User: I'm looking at a flat patch on one enzyme, where neighbouring helices and the loops beside them form a shallow surface with greasy spots and charged ones. The target is a class III aminotransferase from Oceanospirillales, and its sequence is MTVDPTLPPALIIVAPNGARRGRDDHGRLPLSPDDMAECAALCQEAGAAMIHMHARDDEGRHSLDPDLNRRFIDRVKDTVGDNLIIQMTTEAVGQYTPAQQMASVRKVIPDAVSLAIAELLPVSEGEGKSMQGDRDIQGVGEFLAWVSESGILPQYILYDVHDVQRYHQLKMSGFIPSTGHHLLFVIGRRGQGSPADLATMLAAHCDDTPWAVCGFGALEYPVCMGALAMGGDVRVGFENNLLLNHGDTAPDNAALVQQVAGIARQLNRPILNALEARHRLLK
A small 86-residue binder covers that patch, and it starts as GGNPGVEWLSPEEILTDEQAEELRELAKEAVEKNPGYKYILVEVDLKDKDGEPIGQVILAKTEEPDTYKAVIDMENGNSYLAQIKL

Predicted complex (target, then binder):
Amino acid sequence: MTVDPTLPPALIIVAPNGARRGRDDHGRLPLSPDDMAECAALCQEAGAAMIHMHARDDEGRHSLDPDLNRRFIDRVKDTVGDNLIIQMTTEAVGQYTPAQQMASVRKVIPDAVSLAIAELLPVSEGEGKSMQGDRDIQGVGEFLAWVSESGILPQYILYDVHDVQRYHQLKMSGFIPSTGHHLLFVIGRRGQGSPADLATMLAAHCDDTPWAVCGFGALEYPVCMGALAMGGDVRVGFENNLLLNHGDTAPDNAALVQQVAGIARQLNRPILNALEARHRLLK
Amino acid sequence: GGNPGVEWLSPEEILTDEQAEELRELAKEAVEKNPGYKYILVEVDLKDKDGEPIGQVILAKTEEPDTYKAVIDMENGNSYLAQIKL
Repeated sequence: MTVDPTLPPALIIVAPNGARRGRDDHGRLPLSPDDMAECAALCQEAGAAMIHMHARDDEGRHSLDPDLNRRFIDRVKDTVGDNLIIQMTTEAVGQYTPAQQMASVRKVIPDAVSLAIAELLPVSEGEGKSMQGDRDIQGVGEFLAWVSESGILPQYILYDVHDVQRYHQLKMSGFIPSTGHHLLFVIGRRGQGSPADLATMLAAHCDDTPWAVCGFGALEYPVCMGALAMGGDVRVGFENNLLLNHGDTAPDNAALVQQVAGIARQLNRPILNALEARHRLLK
Repeated sequence: GGNPGVEWLSPEEILTDEQAEELRELAKEAVEKNPGYKYILVEVDLKDKDGEPIGQVILAKTEEPDTYKAVIDMENGNSYLAQIKL
């Protein structure tokens, strides 16, 4: 800590591909393990300490296949070593059940994993009570405990104020381990929202658990600026947004990382490297 | 800081007295069907005092006998934390 009152060091996360975009959306969107490794190296040089990646099959489709995810992880690791925390996605995309999400993580044993509570613990809806998710509540609780005990860094994905409140209640119940994780606040999903939604979610965030924000499209830059100003972390990348702050298509994911690294520097926030980020988050 | 904290409730703060008692009976049945489980799903067909349907209840066993923490997930997206003694 410096003598000056400064904001804590910032974690910059890159999400370079997501589940839905392909080369028709951007020619430099990474789809292969080689593409991802090249992207990871450039983003690490630009200031990222963590990469949130989606493995893609030979047809470019999002996949939770453990062997494919291991292949992507190993290829990125071979290129960046320990200079980037590699976070595996578990995004369901309306296709994978909680049991399939958990089974993939148990086989891969990644350094970090993103987990949407709403996907792992879906709530029954409507008169039909169609159960699309895993009804094995005990198994989910055992999984979350196992993630914590295995030294895997989870990031819980929260889409609105209800998700934030529910996260805190699950944590207070003991269902979610109380420490050793990070949060992601997602702003502007489905094309709606404003930077003010970050303030609404933060008002519901009732402890000092570390958090990041991401924003869709034109919201990415302003919500990340707001998060950095308030001592939070940021995620940028082609999963959520293809545009620079002035509206031009970013040439690559590293350009989006450079933008938010620039904001952090203007705020006199040091930018975490991967070693420092591990120490902060894996206590 | 100034963020709202998590509030502990009794079931009767969320449900009518009659429905809170029904929740306790359903919870007791779920616990009996799942011996040794730390976390138990309780499927309910209940509504809160405002008539909003409950989607599910997740029980977490505590150190005290027959005392559970309950996360009550509403279909509308709200949720509550309550303590239930069975």
What does each side bring to the contact?

Advisor: The binder lays a four-stranded sheet and its loops across the patch. On the target, Ile137, Gln138 and Gly141 line one helix, with Gly174 and Phe175 in a loop nearby. His162, Arg166, Gln169, Leu170 and Met172 form a second helical stretch, and Leu121, Pro122, Val123 and Arg135 sit in loops at the edge. Every structure and every binding effect we discuss is a computer prediction; none has been measured in a laboratory.

User: Let's begin on strand 1 of the binder, with Y39F. How does that mutant fare?

Advisor: Predicted binding is stronger, so Y39F becomes the current lead. In the start, the binder's Tyr39 lies against target Ile137, Gln138, Gly141 and Phe175, and its side chain hydrogen-bonds to the backbone of Gly174. Phe39 gives up that bond but still rests on Gln138, Gly141, Gly174 and Phe175, and the backbone bond to Gln138 stays. A likely reason is that a plain ring suits this mostly nonpolar spot better than one carrying a polar hydroxyl.

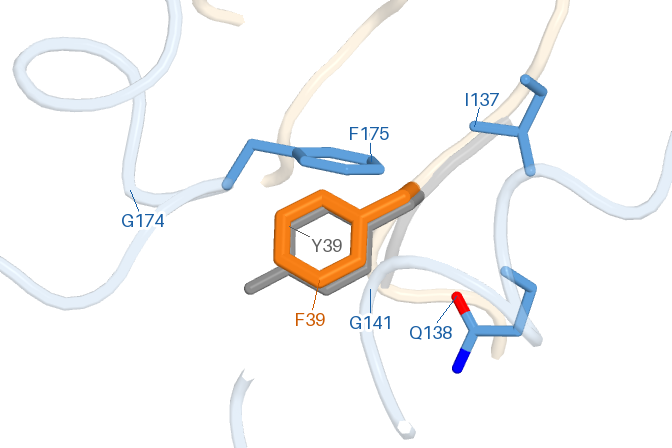
Y39F, with the old side chain in gray, the new one in orange and target residues Ile137, Gln138, Gly141, Gly174 and Phe175 in blue. In every panel, a dashed line is a polar contact in that particular model; the text follows the consensus of the predictions, so the two can differ.

User: Next is a double mutant, Y37E with F39Y. Residue 37 is in the loop just before strand 1, and the second swap restores the tyrosine. What happens?

Advisor: The pair underperforms the current lead in silico, so Phe39 and Tyr37 both stay. Glu37 still touches target Gln138, much as Tyr37 does. Tyr39 regains its bond to the backbone of Gly174, yet that doesn't rescue the mutant. Away from both swaps, the binder's Ile54 loses a backbone hydrogen bond to target Lys129. The result fits the idea that the hydroxyl at 39 is a burden, but two swaps made together can't show which one hurts.

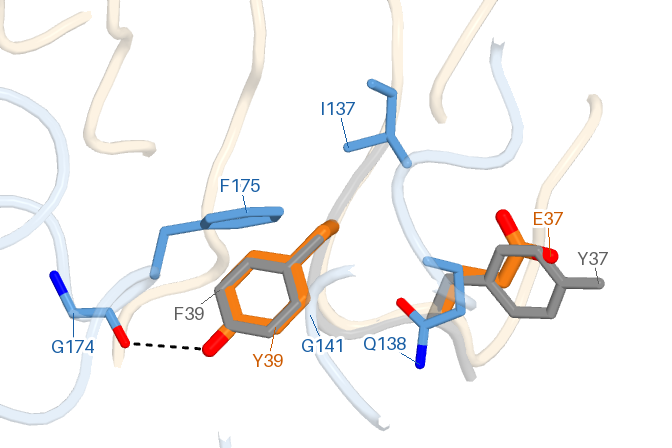
Y37E and F39Y, shown with target residues Ile137, Gln138, Gly141, Gly174 and Phe175.

User: What about four swaps at once: V6G and Y37F in loops, D45S in another loop, and L81A on strand 4?

Advisor: This mutant is predicted to be badly damaging, and the current lead is unchanged. Val6 sits against target His168 and Met172, while Gly6 has only a faint contact with Met172. Phe37 has a weaker hold on Gln138 than Tyr37 does, Ser45 loses a slight contact with Lys129, and Ala81 still reaches Gln169. The binder's Glu75 also loses its bonds to Gly126 and Lys129. Less nonpolar side chain at 6 and 81 may be part of the cause, though the blame can't be divided among the four.

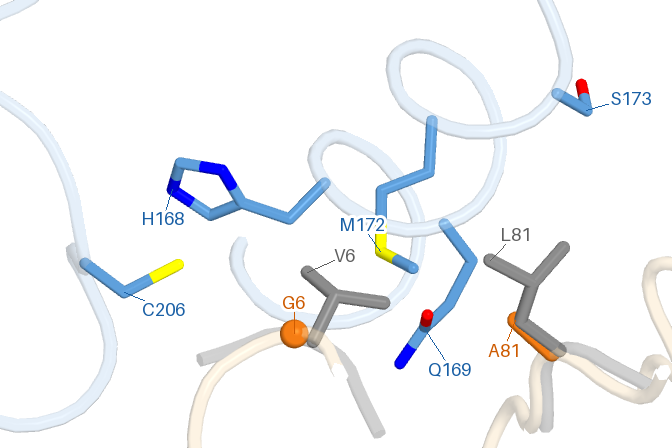
V6G and L81A, beside target residues His168, Gln169, Met172, Ser173 and Cys206.

User: Now strand 2, with Q56Y and A60S together. Does the pair help or hurt?

Advisor: It helps: the pair outperforms the current lead in silico and takes its place, so Tyr56 and Ser60 are carried forward. Gln56 touches target Val123 and hydrogen-bonds to Arg135. Tyr56 reaches more, lying against Pro122, Val123 and Arg135 while its side chain bonds to Arg166 and to the backbone of Leu121 and Pro122. Ser60 keeps the same contact with Ser173 that Ala60 has. Tyrosine's mix of ring and hydroxyl plausibly suits this edge, but the gain belongs to the pair until position 56 is tested alone.

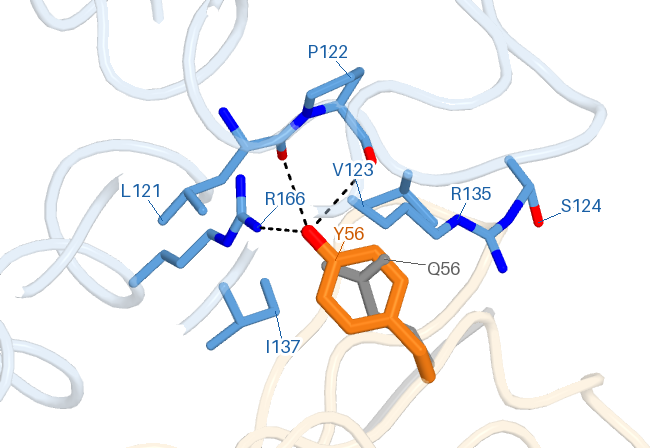
Q56Y, with target residues Leu121, Pro122, Val123, Ser124, Arg135, Ile137 and Arg166.

User: Suppose position 56 becomes a small greasy residue, Y56V, alongside N78Y on strand 4?

Advisor: Predicted binding is much weaker, and the current lead holds. Val56 loses every hydrogen bond Tyr56 makes and only grazes Val123 and Arg135 on the target. At 78, the asparagine's hydrogen bond to His162 disappears, and the larger tyrosine merely brushes His162 and Gln165. Valine is too small and too nonpolar to replace what Tyr56 offers, which may explain much of the drop, although N78Y could contribute.

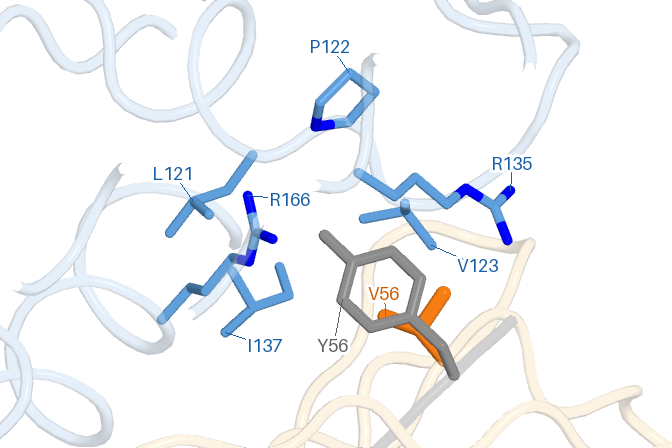
Y56V, with target residues Leu121, Pro122, Val123, Arg135, Ile137 and Arg166.

User: Can we test the hydroxyl at 39 by itself? That would be F39Y in the current lead.

Advisor: That single swap is predicted to be severely damaging, so Phe39 stays. On paper Tyr39 looks richer: it touches Ile137, Gln138, Gly141 and Phe175 on the target and bonds to the backbone of Gly174, while the backbone bond to Gln138 is kept. The prediction still goes strongly against it. Since the hydroxyl is the only change, the inference is that placing this polar group here costs more than its extra bond repays.

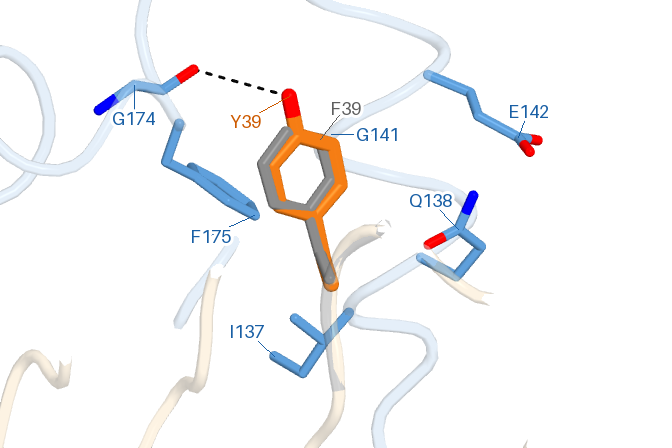
F39Y, with target residues Ile137, Gln138, Gly141, Glu142, Gly174 and Phe175.

User: Back to the loop before strand 1: what does Y37N do on its own?

Advisor: It's predicted to be tolerated, with no clear change, so the current lead keeps Tyr37. Asn37 still lies against target Gln138, as the tyrosine does. Elsewhere the binder's Trp8 picks up Met172, while Lys69 loses a hydrogen bond to that residue's backbone. A polar side chain beside polar Gln138 seems as acceptable as an aromatic one.

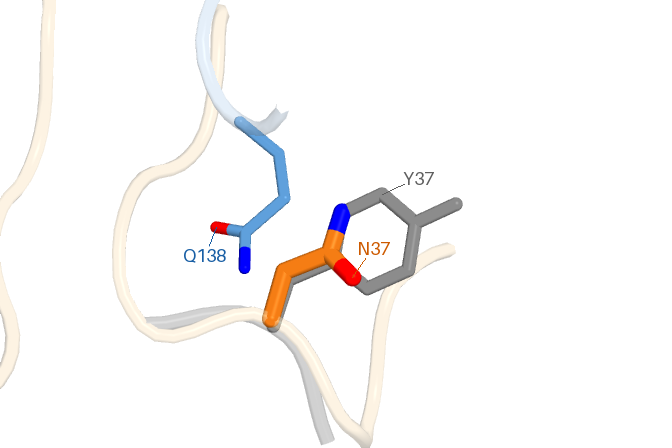
Y37N, beside target residue Gln138.

User: And Y56F, which takes only the hydroxyl from Tyr56?

Advisor: Predicted binding falls sharply, and Tyr56 remains in the current lead. Phe56 still rests on Val123 and Arg135, but it loses contact with Pro122, the bond to Arg166 and the bonds to the backbone of Leu121 and Pro122. As only the hydroxyl is removed, its hydrogen bonding is the likeliest reason Tyr56 matters. That's the reverse of position 39, where the same group is expected to hurt.

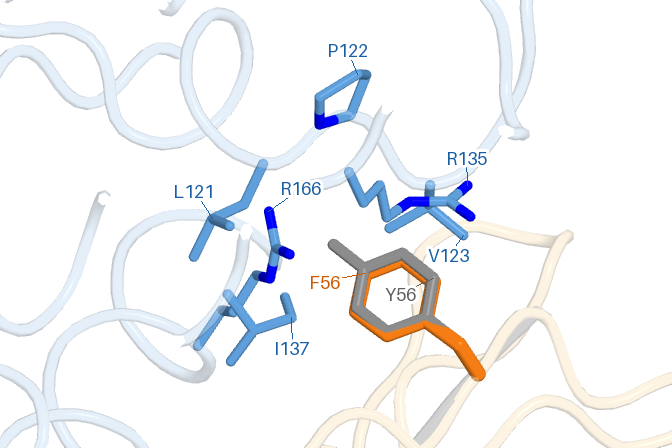
Y56F, with target residues Leu121, Pro122, Val123, Arg135, Ile137 and Arg166.

User: Here is another group of four: G1S at the start of the chain, L41E on strand 1, E43D in the loop after it, and D73F on strand 3. What's the verdict?

Advisor: Together they are predicted to be advantageous, and this mutant becomes the current lead with all four swaps. Asp73 forms a salt bridge with target Arg166; Phe73 trades it for broader contact with Leu121, Val123, Arg166 and Leu170. Glu41 adds a salt bridge with Arg135 where Leu41 only touches it, and Asp43 keeps the one Glu43 has. Residue 1 has no lasting contact either way. Some bonds go, including Tyr56 to Arg166. A greasy ring near Leu121, Val123 and Leu170 makes sense, but no single swap can claim the gain.

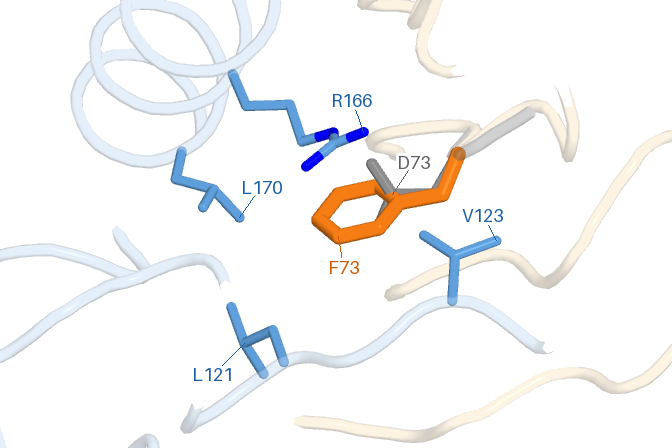
D73F, with target residues Leu121, Val123, Arg166 and Leu170.

User: With that as the reference, how does N78E on strand 4 do?

Advisor: There's no real difference in the prediction, so Asn78 stays by default. Asn78 lies against target His162, and Glu78 has only light contact with His162 and Gln165. The side chain here apparently carries little of the predicted binding, which would explain why a longer, charged one is tolerated.

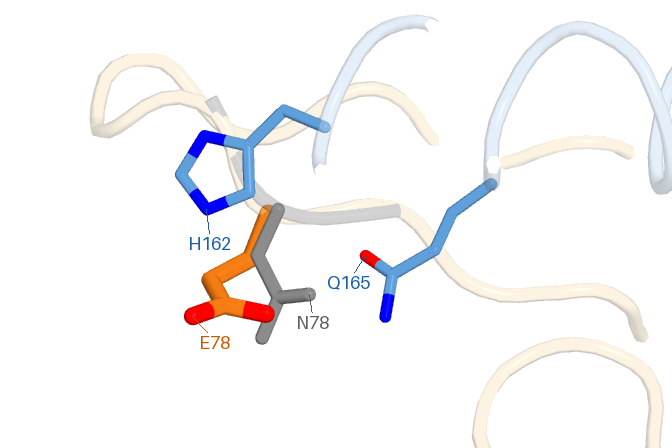
N78E, beside target residues His162 and Gln165.

User: Try a wider set: Y37W, S60D, F73Y and S79R, spread over a loop and strands 2, 3 and 4.

Advisor: This mutant underperforms by a wide margin in silico, and the current lead stands. In that lead, Tyr37 touches Gln138, Ser60 touches Ser173, Phe73 covers Leu121, Val123, Arg166 and Leu170, and Ser79 hydrogen-bonds to Gln169. For the mutant, the prediction doesn't settle on a trustworthy placement, so its new contacts can't be read. The contacts therefore don't explain the fall, and none of the four can be singled out.

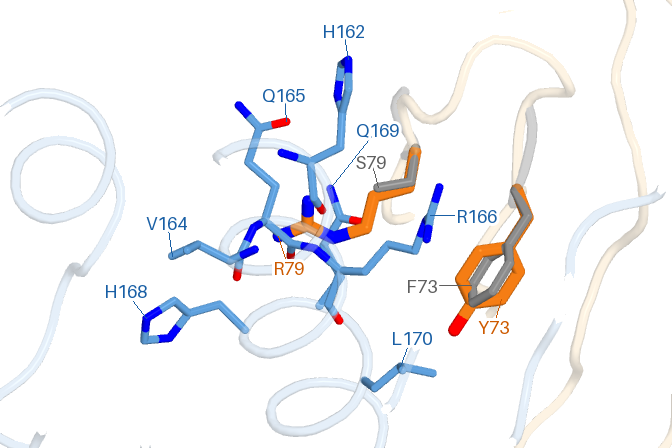
F73Y and S79R, laid onto the earlier design's pose, near target residues His162, Val164, Gln165, Arg166, His168, Gln169 and Leu170.

User: What does K38L do, in the loop leading into strand 1?

Advisor: It comes out level with the current lead, which keeps Lys38. The lysine's backbone hydrogen-bonds to target Gln138; with Leu38 that bond is gone and only a light touch remains. The loss seems to cost little, perhaps because the neighbouring Phe39 still makes its own backbone bond to Gln138.

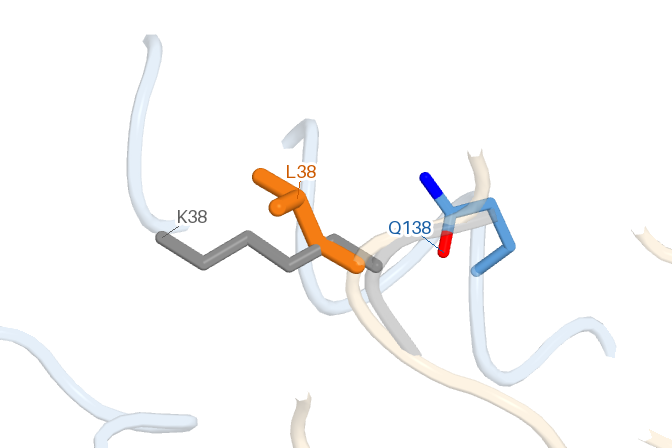
K38L, beside target residue Gln138.

User: Now E41A on strand 1, N76G in a loop, and N78H and L81A on strand 4, all together?

Advisor: The set is predicted to be tolerated, neither better nor worse, so the current lead is kept. Ala41 loses the salt bridge with target Arg135 but still touches Ile137. Gly76 drops a marginal contact with His162, His78 stays against that same residue, and Ala81 keeps Gln169 but loses Met172. Small new contacts appear at Val6, Trp8 and Phe39. They may offset the losses, so this doesn't prove that each swap is harmless alone.

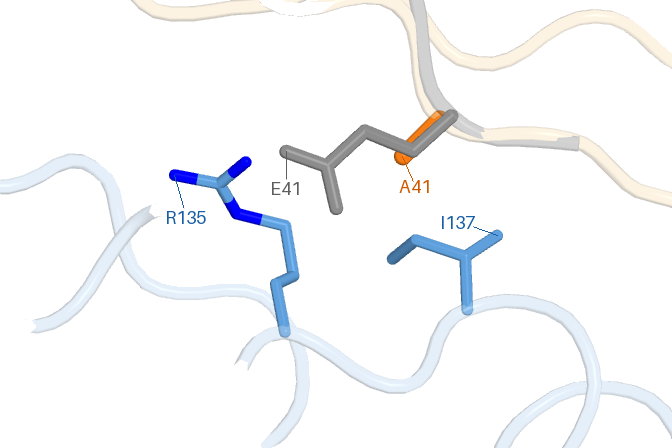
E41A, with target residues Arg135 and Ile137.

User: How about V6W in its loop with L81N on strand 4?

Advisor: Predicted binding is weaker, and the current lead keeps Val6 and Leu81. Trp6 leaves His168 and Met172 and lies against Cys206 instead. Asn81 holds on to Gln169 but not Met172. Tryptophan may be too bulky for the valine's place, and asparagine is more polar than leucine beside Met172, but the two effects aren't separated.

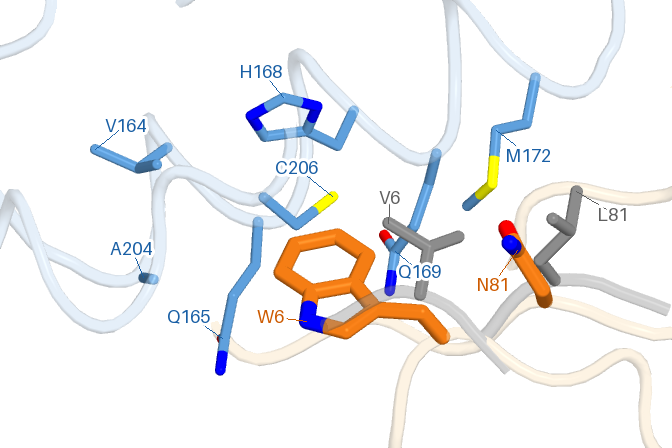
V6W and L81N, with target residues Val164, Gln165, His168, Gln169, Met172, Ala204 and Cys206.

User: And D43N, which removes the charge in the loop after strand 1?

Advisor: That swap is essentially neutral in the predictions, so Asp43 stays. Asp43 makes a salt bridge with target Arg135, whereas Asn43 hydrogen-bonds to both Arg135 and Gln132. The new polar contacts probably make up for the lost charge pairing.

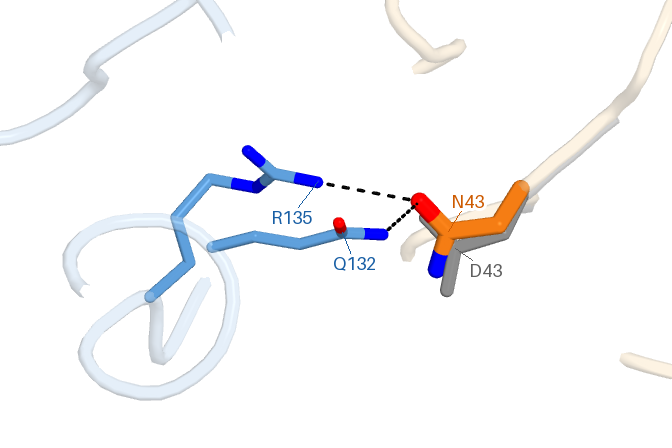
D43N, beside target residues Gln132 and Arg135.

User: Which design stands at the end, then?

Advisor: The mutant that joined G1S, L41E, E43D and D73F to the earlier Y39F, Q56Y and A60S is the overall best. It's predicted to bind far better than the start, and its sequence is SGNPGVEWLSPEEILTDEQAEELRELAKEAVEKNPGYKFIEVDVDLKDKDGEPIGYVILSKTEEPDTYKAVIFMENGNSYLAQIKL

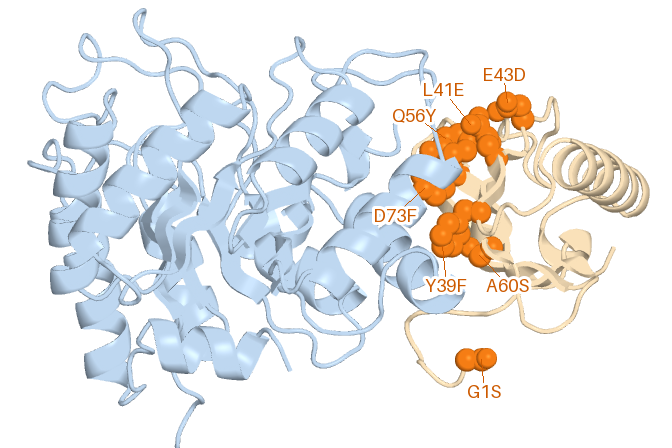
The whole complex, with the target in pale blue, the binder in pale orange and the side chains changed from the start as orange spheres.

User: What does this target seem to want from a binder?

Advisor: The clearest lessons are at two binder positions. At 39, facing Gly141 and Phe175, the predictions favor phenylalanine; the hydroxyl of tyrosine is expected to hurt, even though it gains a bond. At 56, near Leu121, Pro122 and Arg135, they favor tyrosine with its hydroxyl, and neither phenylalanine nor valine does its job.

Other preferences are less certain. Phenylalanine at 73 suits the greasy side chains of Leu121, Val123 and Leu170, but its support comes from swaps made in groups. Near Arg135, an acidic residue at 43 works and asparagine serves about as well; glutamate at 41 offers a salt bridge that may not be essential. Val6 and Leu81 are sensible to keep against Met172, since glycine or tryptophan at 6 appears only in losing sets, while alanine at 81 appears in one losing set and one neutral one.

Positions 37, 38 and 78 leave more freedom: asparagine, leucine and glutamate, respectively, are each tolerated there alone. What to avoid is judging a swap by its number of bonds. The predictions favor a polar group where it is well used, as at 56, and a plain ring where it is not, as at 39.